Scientist: The target is an anti-sigma factor antagonist from Verrucomicrobiota, and the site is a largely helical surface bordered by loops. The binder is a nanobody, with both chains numbered sequentially.

Target: MKPTVRTHPNAVVIELEGDADLATVPEFQKIVREQMKAGVKRLIIDFTKVTFVNTPVWAVVVEYYQHASSSGTEFALAGIQGRVDASFKIVRLGDFITHLPTVEAALTATDLTSKR

Starting binder: QVQLQESGGGLVQAGGSLRLSCAASGSILRYGLMGWYRQAPGKQREFVAISLRSLTREAGSVKGRFTISRDNAKNTVYLQMNSLEPEDTAVYYCNVLYDDPEYWGQGTQVTVSA

Backbone model:
Amino acid sequence: MKPTVRTHPNAVVIELEGDADLATVPEFQKIVREQMKAGVKRLIIDFTKVTFVNTPVWAVVVEYYQHASSSGTEFALAGIQGRVDASFKIVRLGDFITHLPTVEAALTATDLTSKR
Amino acid sequence: QVQLQESGGGLVQAGGSLRLSCAASGSILRYGLMGWYRQAPGKQREFVAISLRSLTREAGSVKGRFTISRDNAKNTVYLQMNSLEPEDTAVYYCNVLYDDPEYWGQGTQVTVSA
């Protein structure tokens, strides 16, 4: 699977689709690095069309959340549900990484800093 | 197949320290969720600490006393346990989740005497 990049005013949405696993990691990392180098204000990872996520993809999400935090880029996840939500809970990321029900909510939110 | 080998358990007096080690086969620690759990006699297994990449979390009951860390070059995760109390007496288990299924170590006994 190849992630799709969608550009919005002051935000970029990276749309994942289908199974997100170790095979997804190289292209996903490349795209995220490119967007961060371009200096985007807000980066949103869209899981709406994702059927499965395993731990290697969550590890990449953690890496770039921390990179975004140190560089001042807002970082959020959107559309986590079903099996993806079960996997998300197992890795215990919900206390650190902002996650919203929809991309629209993530695009319109005024503050995407981490929750406690 | 993932193999986990735990070490570092033993008998220690209250107030003492121990460092548990968990060596994993292969290079799975880079992207794996590593964890420490414990089970005291007659109790359910409880979460102690987890590490994913550079992110670490310790359970509230051990916060400030226990620290999880990892050395990816050695394929090893550690649990540094300081200011040990008798209530910390348990079998400590290492686990890793990389994909399905989870893998568990055999456990190492930690006994803290008054």

How do they meet?

Colleague: Every structure and outcome here is a prediction, with no binding measurements behind it. In the binder's CDR1, Tyr31 rests against target Leu22, Pro56 and Ala59, and Leu33 against Ile90 and Val91. CDR2 covers target Trp58, Ala59, Val62 and Phe96 and hydrogen-bonds to Gln66, while its Arg53 and Arg57 form salt bridges with target Glu63 and Asp95. Binder Phe47 and Ile50 meet target Arg92, and Tyr98 in CDR3 lies on target Pro56. Each variant is compared with the parent, the best design so far.

Scientist: What does Y31N+R53A+Y98L do?

Colleague: It scores below the parent and has no reliable pose. It removes the rings around target Pro56 and the charge paired with Glu63, but no single mutation can be blamed.

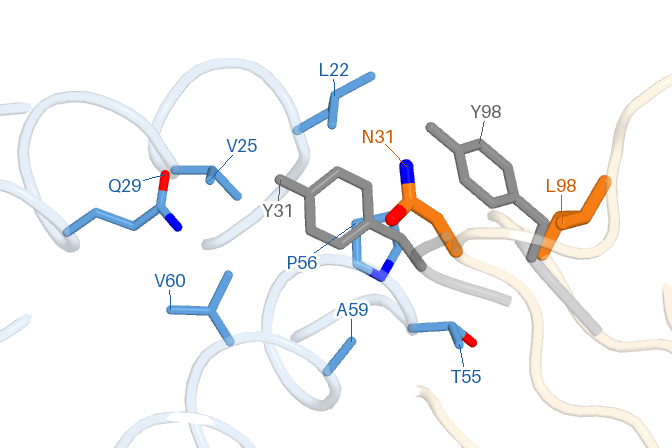
Y31N and Y98L near target Leu22, Pro56 and Ala59, with old side chains gray, new ones orange and target residues blue. Dashes in these pictures mark polar contacts in a single prediction; the text counts only contacts that most of the models share.

Scientist: And G32Q, in CDR1?

Colleague: That is a predicted loss. Binder Gly32 only grazes target Thr55, and the variant cannot be placed with confidence. Perhaps the loop needs glycine's flexibility or lacks room for a side chain.

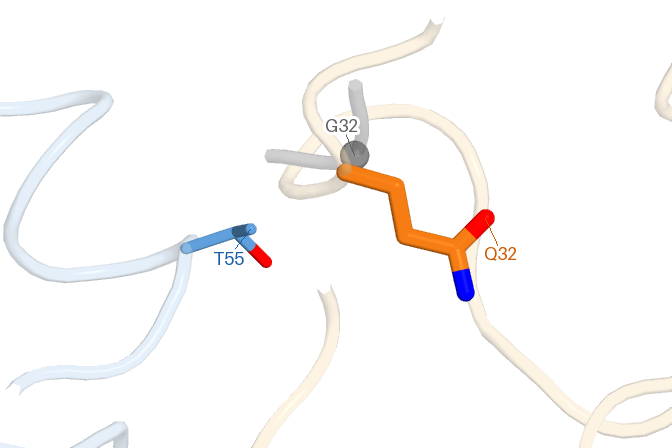
G32Q beside target Thr55.

Scientist: What about L33F+L97Y+E102L?

Colleague: It scores far above the parent and replaces it. Binder Phe33 keeps target Val91 and trades Ile90 for Thr55, Trp58 and Leu93. In CDR3, where Leu97 made only glancing contact, Tyr97 lies against target Ser87, Ile90 and Val91, hydrogen-bonding to Ser87 and, through its backbone, to Thr55. Binder Leu102 reaches target Ile90, whereas the glutamate had no stable partner, and binder Tyr98 gains a backbone-to-backbone bond with Thr55. Better coverage of a hydrophobic patch is a plausible reason, with the credit shared.

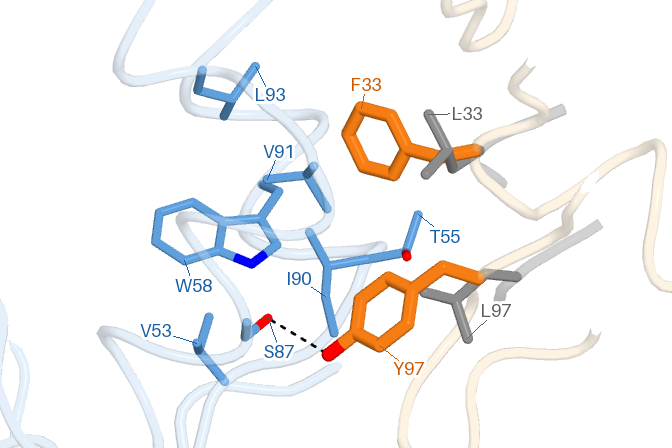
L33F and L97Y among target Thr55, Trp58, Ser87, Ile90 and Val91.

Scientist: How does R57H fare in CDR2?

Colleague: It is computed to be favorable and is carried forward. In this parent, binder Arg57 no longer has its starting salt bridge and only leans on target Phe96. Histidine keeps that contact while touching and hydrogen-bonding to target Asp95, so a compact polar ring may fit this edge better.

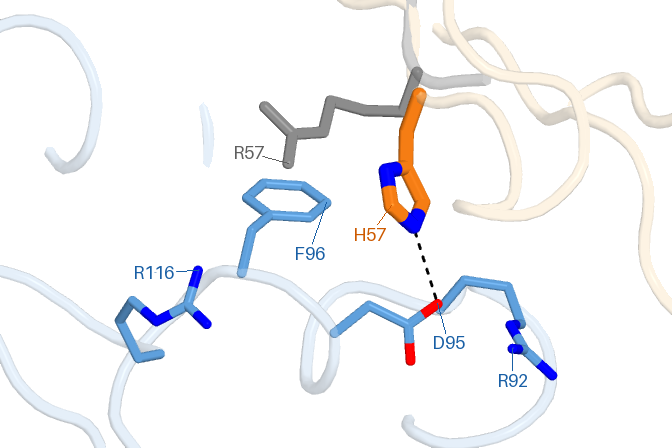
R57H with target Arg92, Asp95 and Phe96.

Scientist: What happens with R53A alone?

Colleague: It underperforms in silico. Alanine sits against target Ala59, which the arginine merely brushed, but binder Phe33 loses target Thr55 and Trp58 while picking up Ile90. That shift may outweigh the closer local fit.

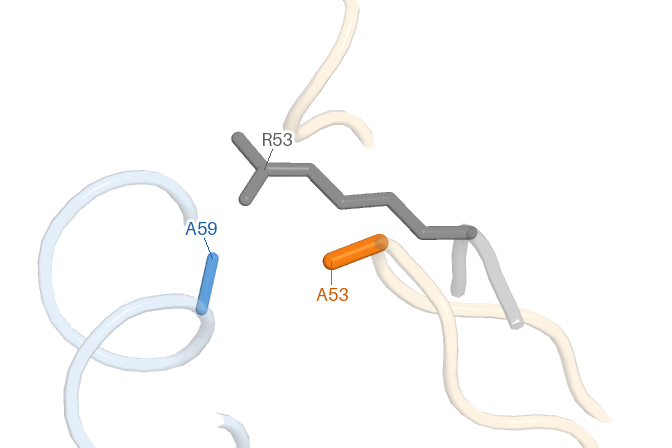
R53A next to target Ala59.

Scientist: And D99N, in CDR3?

Colleague: The variant is inferior by the score. Binder Asp99 hydrogen-bonds to target Asn54; asparagine still touches that residue but bonds to Thr55 instead. Meanwhile binder Tyr97 loses its bonds to target Thr55 and Ser87, so the new interactions seem to come at a neighbor's expense.

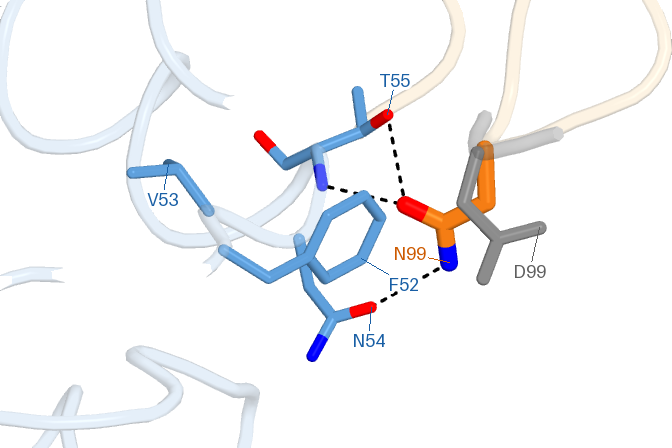
D99N alongside target Asn54 and Thr55.

Scientist: What does F33G do?

Colleague: It gives a predicted loss. The binder's ring spans target Thr55, Trp58 and Val91, whereas glycine hardly reaches Thr55. Binder Leu52 picks up Trp58, but apparently cannot make up for the missing ring.

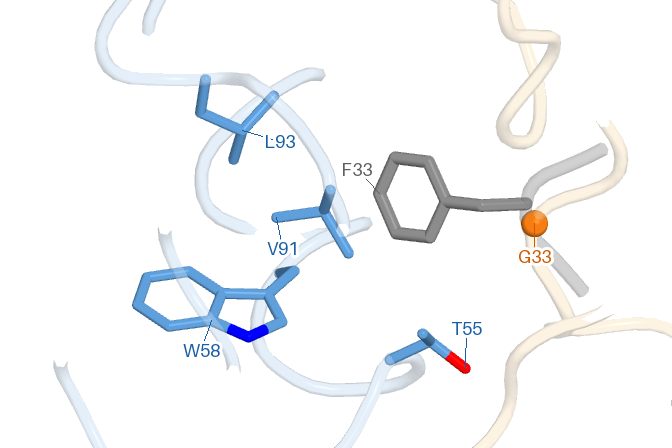
F33G facing target Thr55, Trp58 and Val91.

Scientist: How about Y98W?

Colleague: That scores below the parent. Tryptophan preserves this position's backbone bonds to target Thr55 but loses tyrosine's packing against Thr55 and Pro56. The larger ring probably sits less well there.

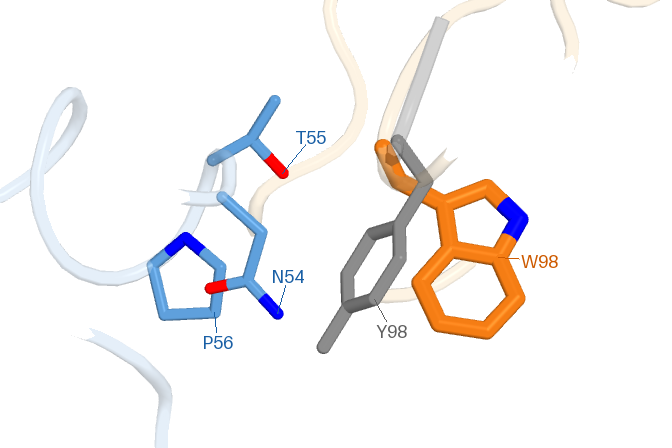
Y98W near target Asn54, Thr55 and Pro56.

Scientist: What comes of Y97R+D99S+L102I?

Colleague: A large predicted loss, with no dependable pose. These CDR3 mutations replace the ring on target Ile90 and Val91 with a charged chain, shorten the partner of target Asn54 and reshape the other contact with Ile90. Charge on a hydrophobic patch could be costly, though its effect is not isolated.

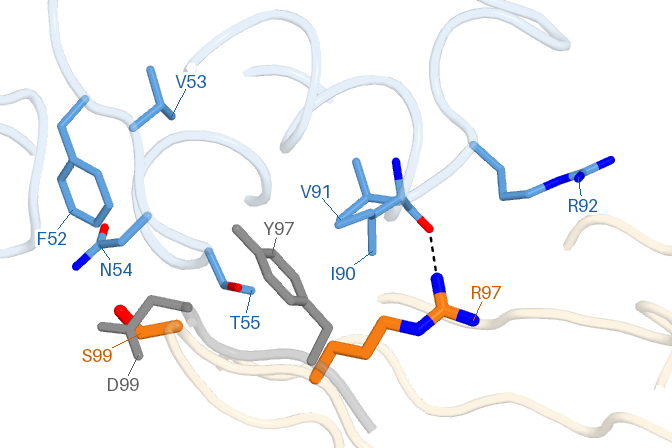
Y97R and D99S with target Asn54, Thr55, Ile90 and Val91.

Scientist: And F33L+M34L+Y97L?

Colleague: It falls far below the parent by the score, and its placement is uncertain. Binder Met34 has no lasting target contact, but Phe33 and Tyr97 both press on target Val91 and its surroundings. Removing the rings together may undermine the middle of the interface.

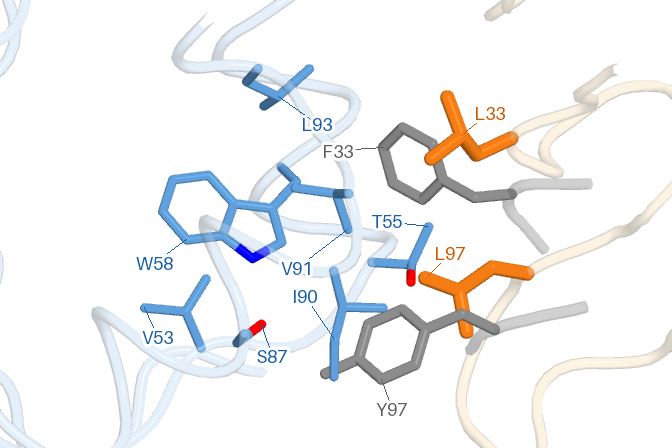
F33L and Y97L among target Trp58, Ser87, Ile90 and Val91.

Scientist: What does Y98L do by itself?

Colleague: It is computed to be unfavorable. Leucine only skims target Thr55, giving up tyrosine's backbone bonds there and its contact with Pro56. Binder Tyr97 also loses its hydrogen bonds, which suggests that Tyr98 helps hold CDR3 in place.

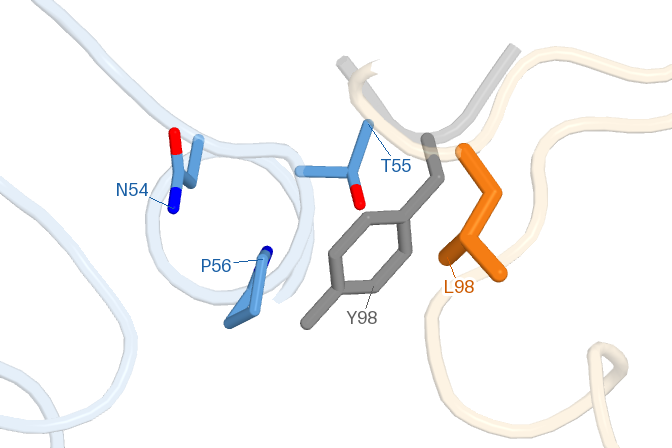
Y98L beside target Thr55 and Pro56.

Scientist: How does R53Y+L55Y+Y97L compare?

Colleague: It greatly underperforms in silico. In CDR2, Tyr53 settles on target Ala59, and Tyr55 adds target Gln66 to leucine's contacts with Val62 and Phe96. Binder Leu97 still covers target Ile90 and Val91 but lacks the bonds to Ser87 and Thr55, and its CDR3 neighbors lose contacts too. The added CDR2 packing does not appear to compensate.

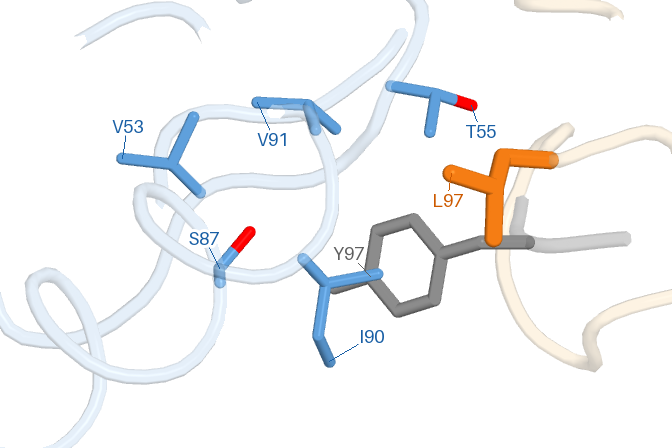
Y97L against target Thr55, Ser87, Ile90 and Val91.

Scientist: What about F33V+L52N+H57F?

Colleague: That is computed to be strongly unfavorable, and no trustworthy pose emerges. It shrinks the side chain on target Trp58, puts a polar group where leucine met Thr55 and Ala59, and removes the hydrogen-bonding partner of Asp95. Any of these could contribute.

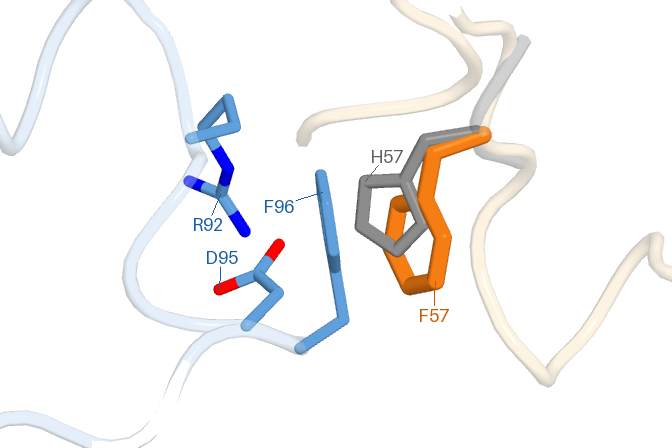
H57F, with the variant overlaid on the parent's pose, near target Arg92, Asp95 and Phe96.

Scientist: And Y97F?

Colleague: It scores below the parent. Phenylalanine retains the packing on target Ile90 and Val91 and the backbone bond to Thr55, but loses Ser87 altogether. Since only a hydroxyl is removed, this is good evidence that the bond to Ser87 helps in the model.

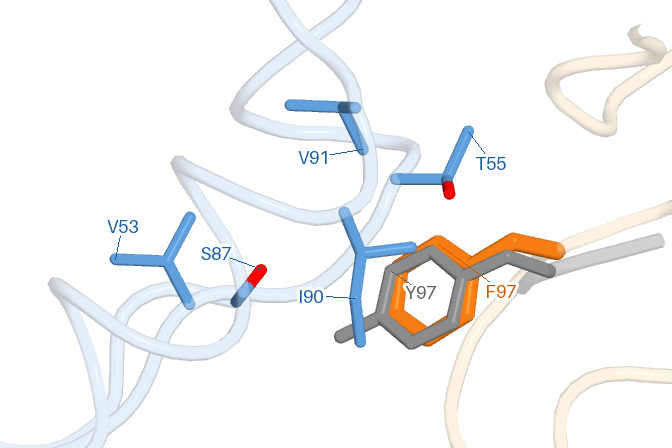
Y97F with target Ser87, Ile90 and Val91.

Scientist: What is the result of F33W+L55I+Y98T?

Colleague: The variant is far inferior by the score. Binder Trp33 keeps phenylalanine's contacts and adds target Val62 and Leu93. However, binder Ile55 swaps target Phe96 for Gln66, and binder Thr98 loses the packing on target Thr55 and Pro56 along with the backbone-to-backbone bond. Those losses may dominate, and tryptophan's own effect remains unknown.

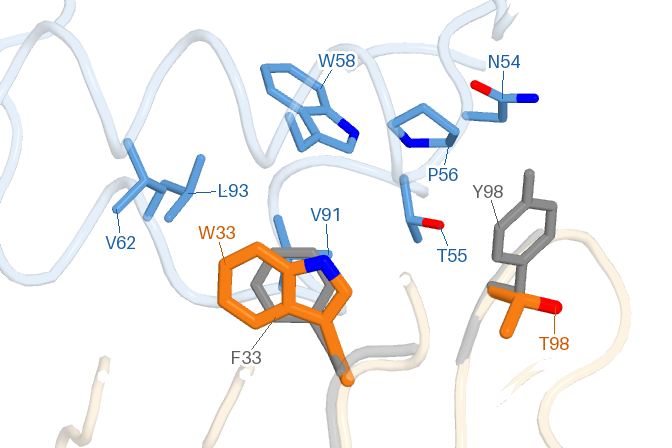
F33W and Y98T among target Thr55, Pro56, Trp58 and Val62.

Scientist: How does M34P fare in CDR1?

Colleague: It outperforms the parent in silico and takes its place. Neither methionine nor proline makes stable contact with the target. Nearby, binder Tyr31 gains target Leu22 and Pro56 and a backbone bond to Thr55, while binder Leu52 leaves Thr55 and Ala59, and binder Tyr97 loses its backbone bond. Proline may favor a useful loop shape, but the contacts do not settle the cause.

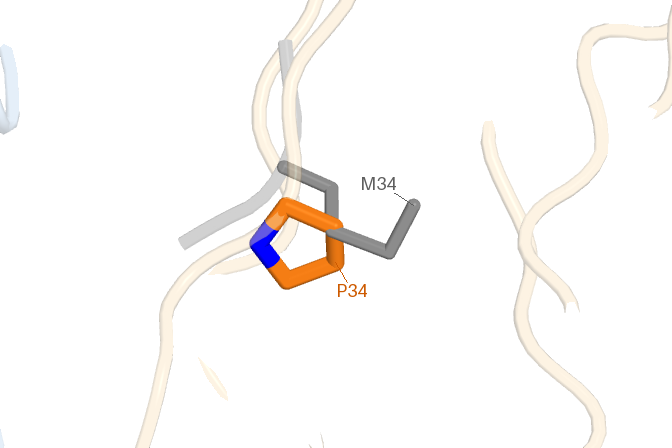
M34P, with no target residue close enough to be drawn.

Scientist: What does F33L do in this parent?

Colleague: It brings a large predicted loss. Leucine keeps target Thr55 and Val91 but misses Trp58 and Ala59. Binder Tyr31 loses target Leu22 and binder Tyr97 its bond to Ser87, although binder Asp99 gains bonds to Asn54 and Thr55. The phenyl ring seems both to fill this patch and to support the contacts around it.

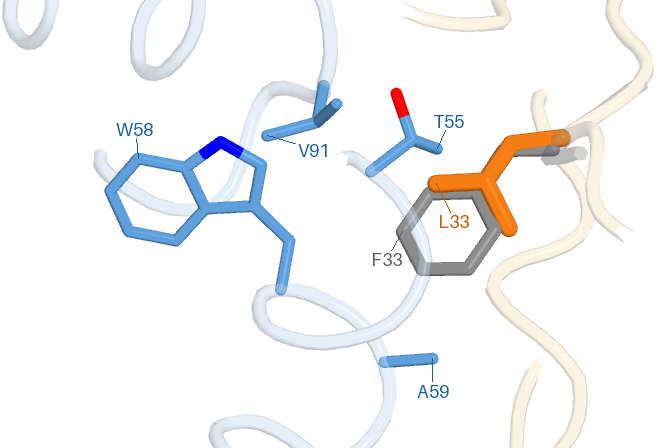
F33L facing target Thr55, Trp58, Ala59 and Val91.

Scientist: Which design is best overall?

Colleague: The one carrying L33F+M34P+R57H+L97Y+E102L. It scores far above the start, and its interface is predicted with confidence.

Final binder: QVQLQESGGGLVQAGGSLRLSCAASGSILRYGFPGWYRQAPGKQREFVAISLRSLTHEAGSVKGRFTISRDNAKNTVYLQMNSLEPEDTAVYYCNVYYDDPLYWGQGTQVTVSA

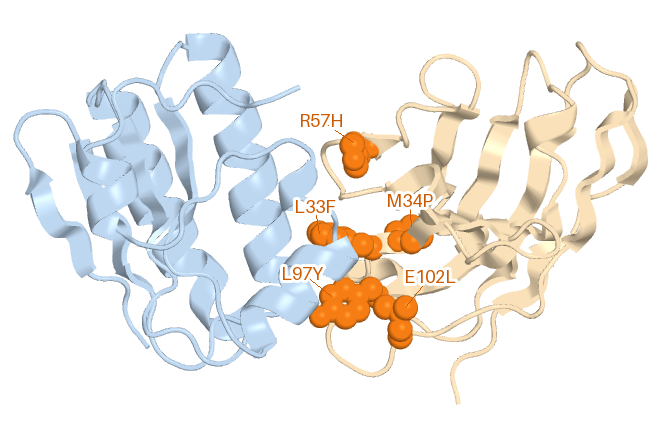
The whole final complex, with the target pale blue, the binder pale orange and side chains that differ from the start as orange spheres.

Scientist: So what does this target want from a binder?

Colleague: The predictions favor an aromatic center. Binder position 33 suits phenylalanine, spanning target Thr55, Trp58, Ala59 and Val91. Position 97 suits tyrosine, with its ring on target Ile90 and Val91 and its hydroxyl at Ser87. Position 98 also suits tyrosine, lying on target Pro56 and pairing its backbone with Thr55.

Around that center, they favor histidine at binder position 57 for target Asp95 and Phe96, proline at 34, and keeping Gly32, Arg53 and Asp99. Binder Tyr31 covers target Leu22, binder Leu52 and Leu55 cover Val62 and Phe96, and binder Leu102 covers Ile90, though no variant tests these alone.

They disfavor smaller side chains at binder position 33, removing the hydroxyl at 97, and tryptophan or leucine at 98. Above all, the predictions argue against adding contacts elsewhere at the cost of those made by the central rings.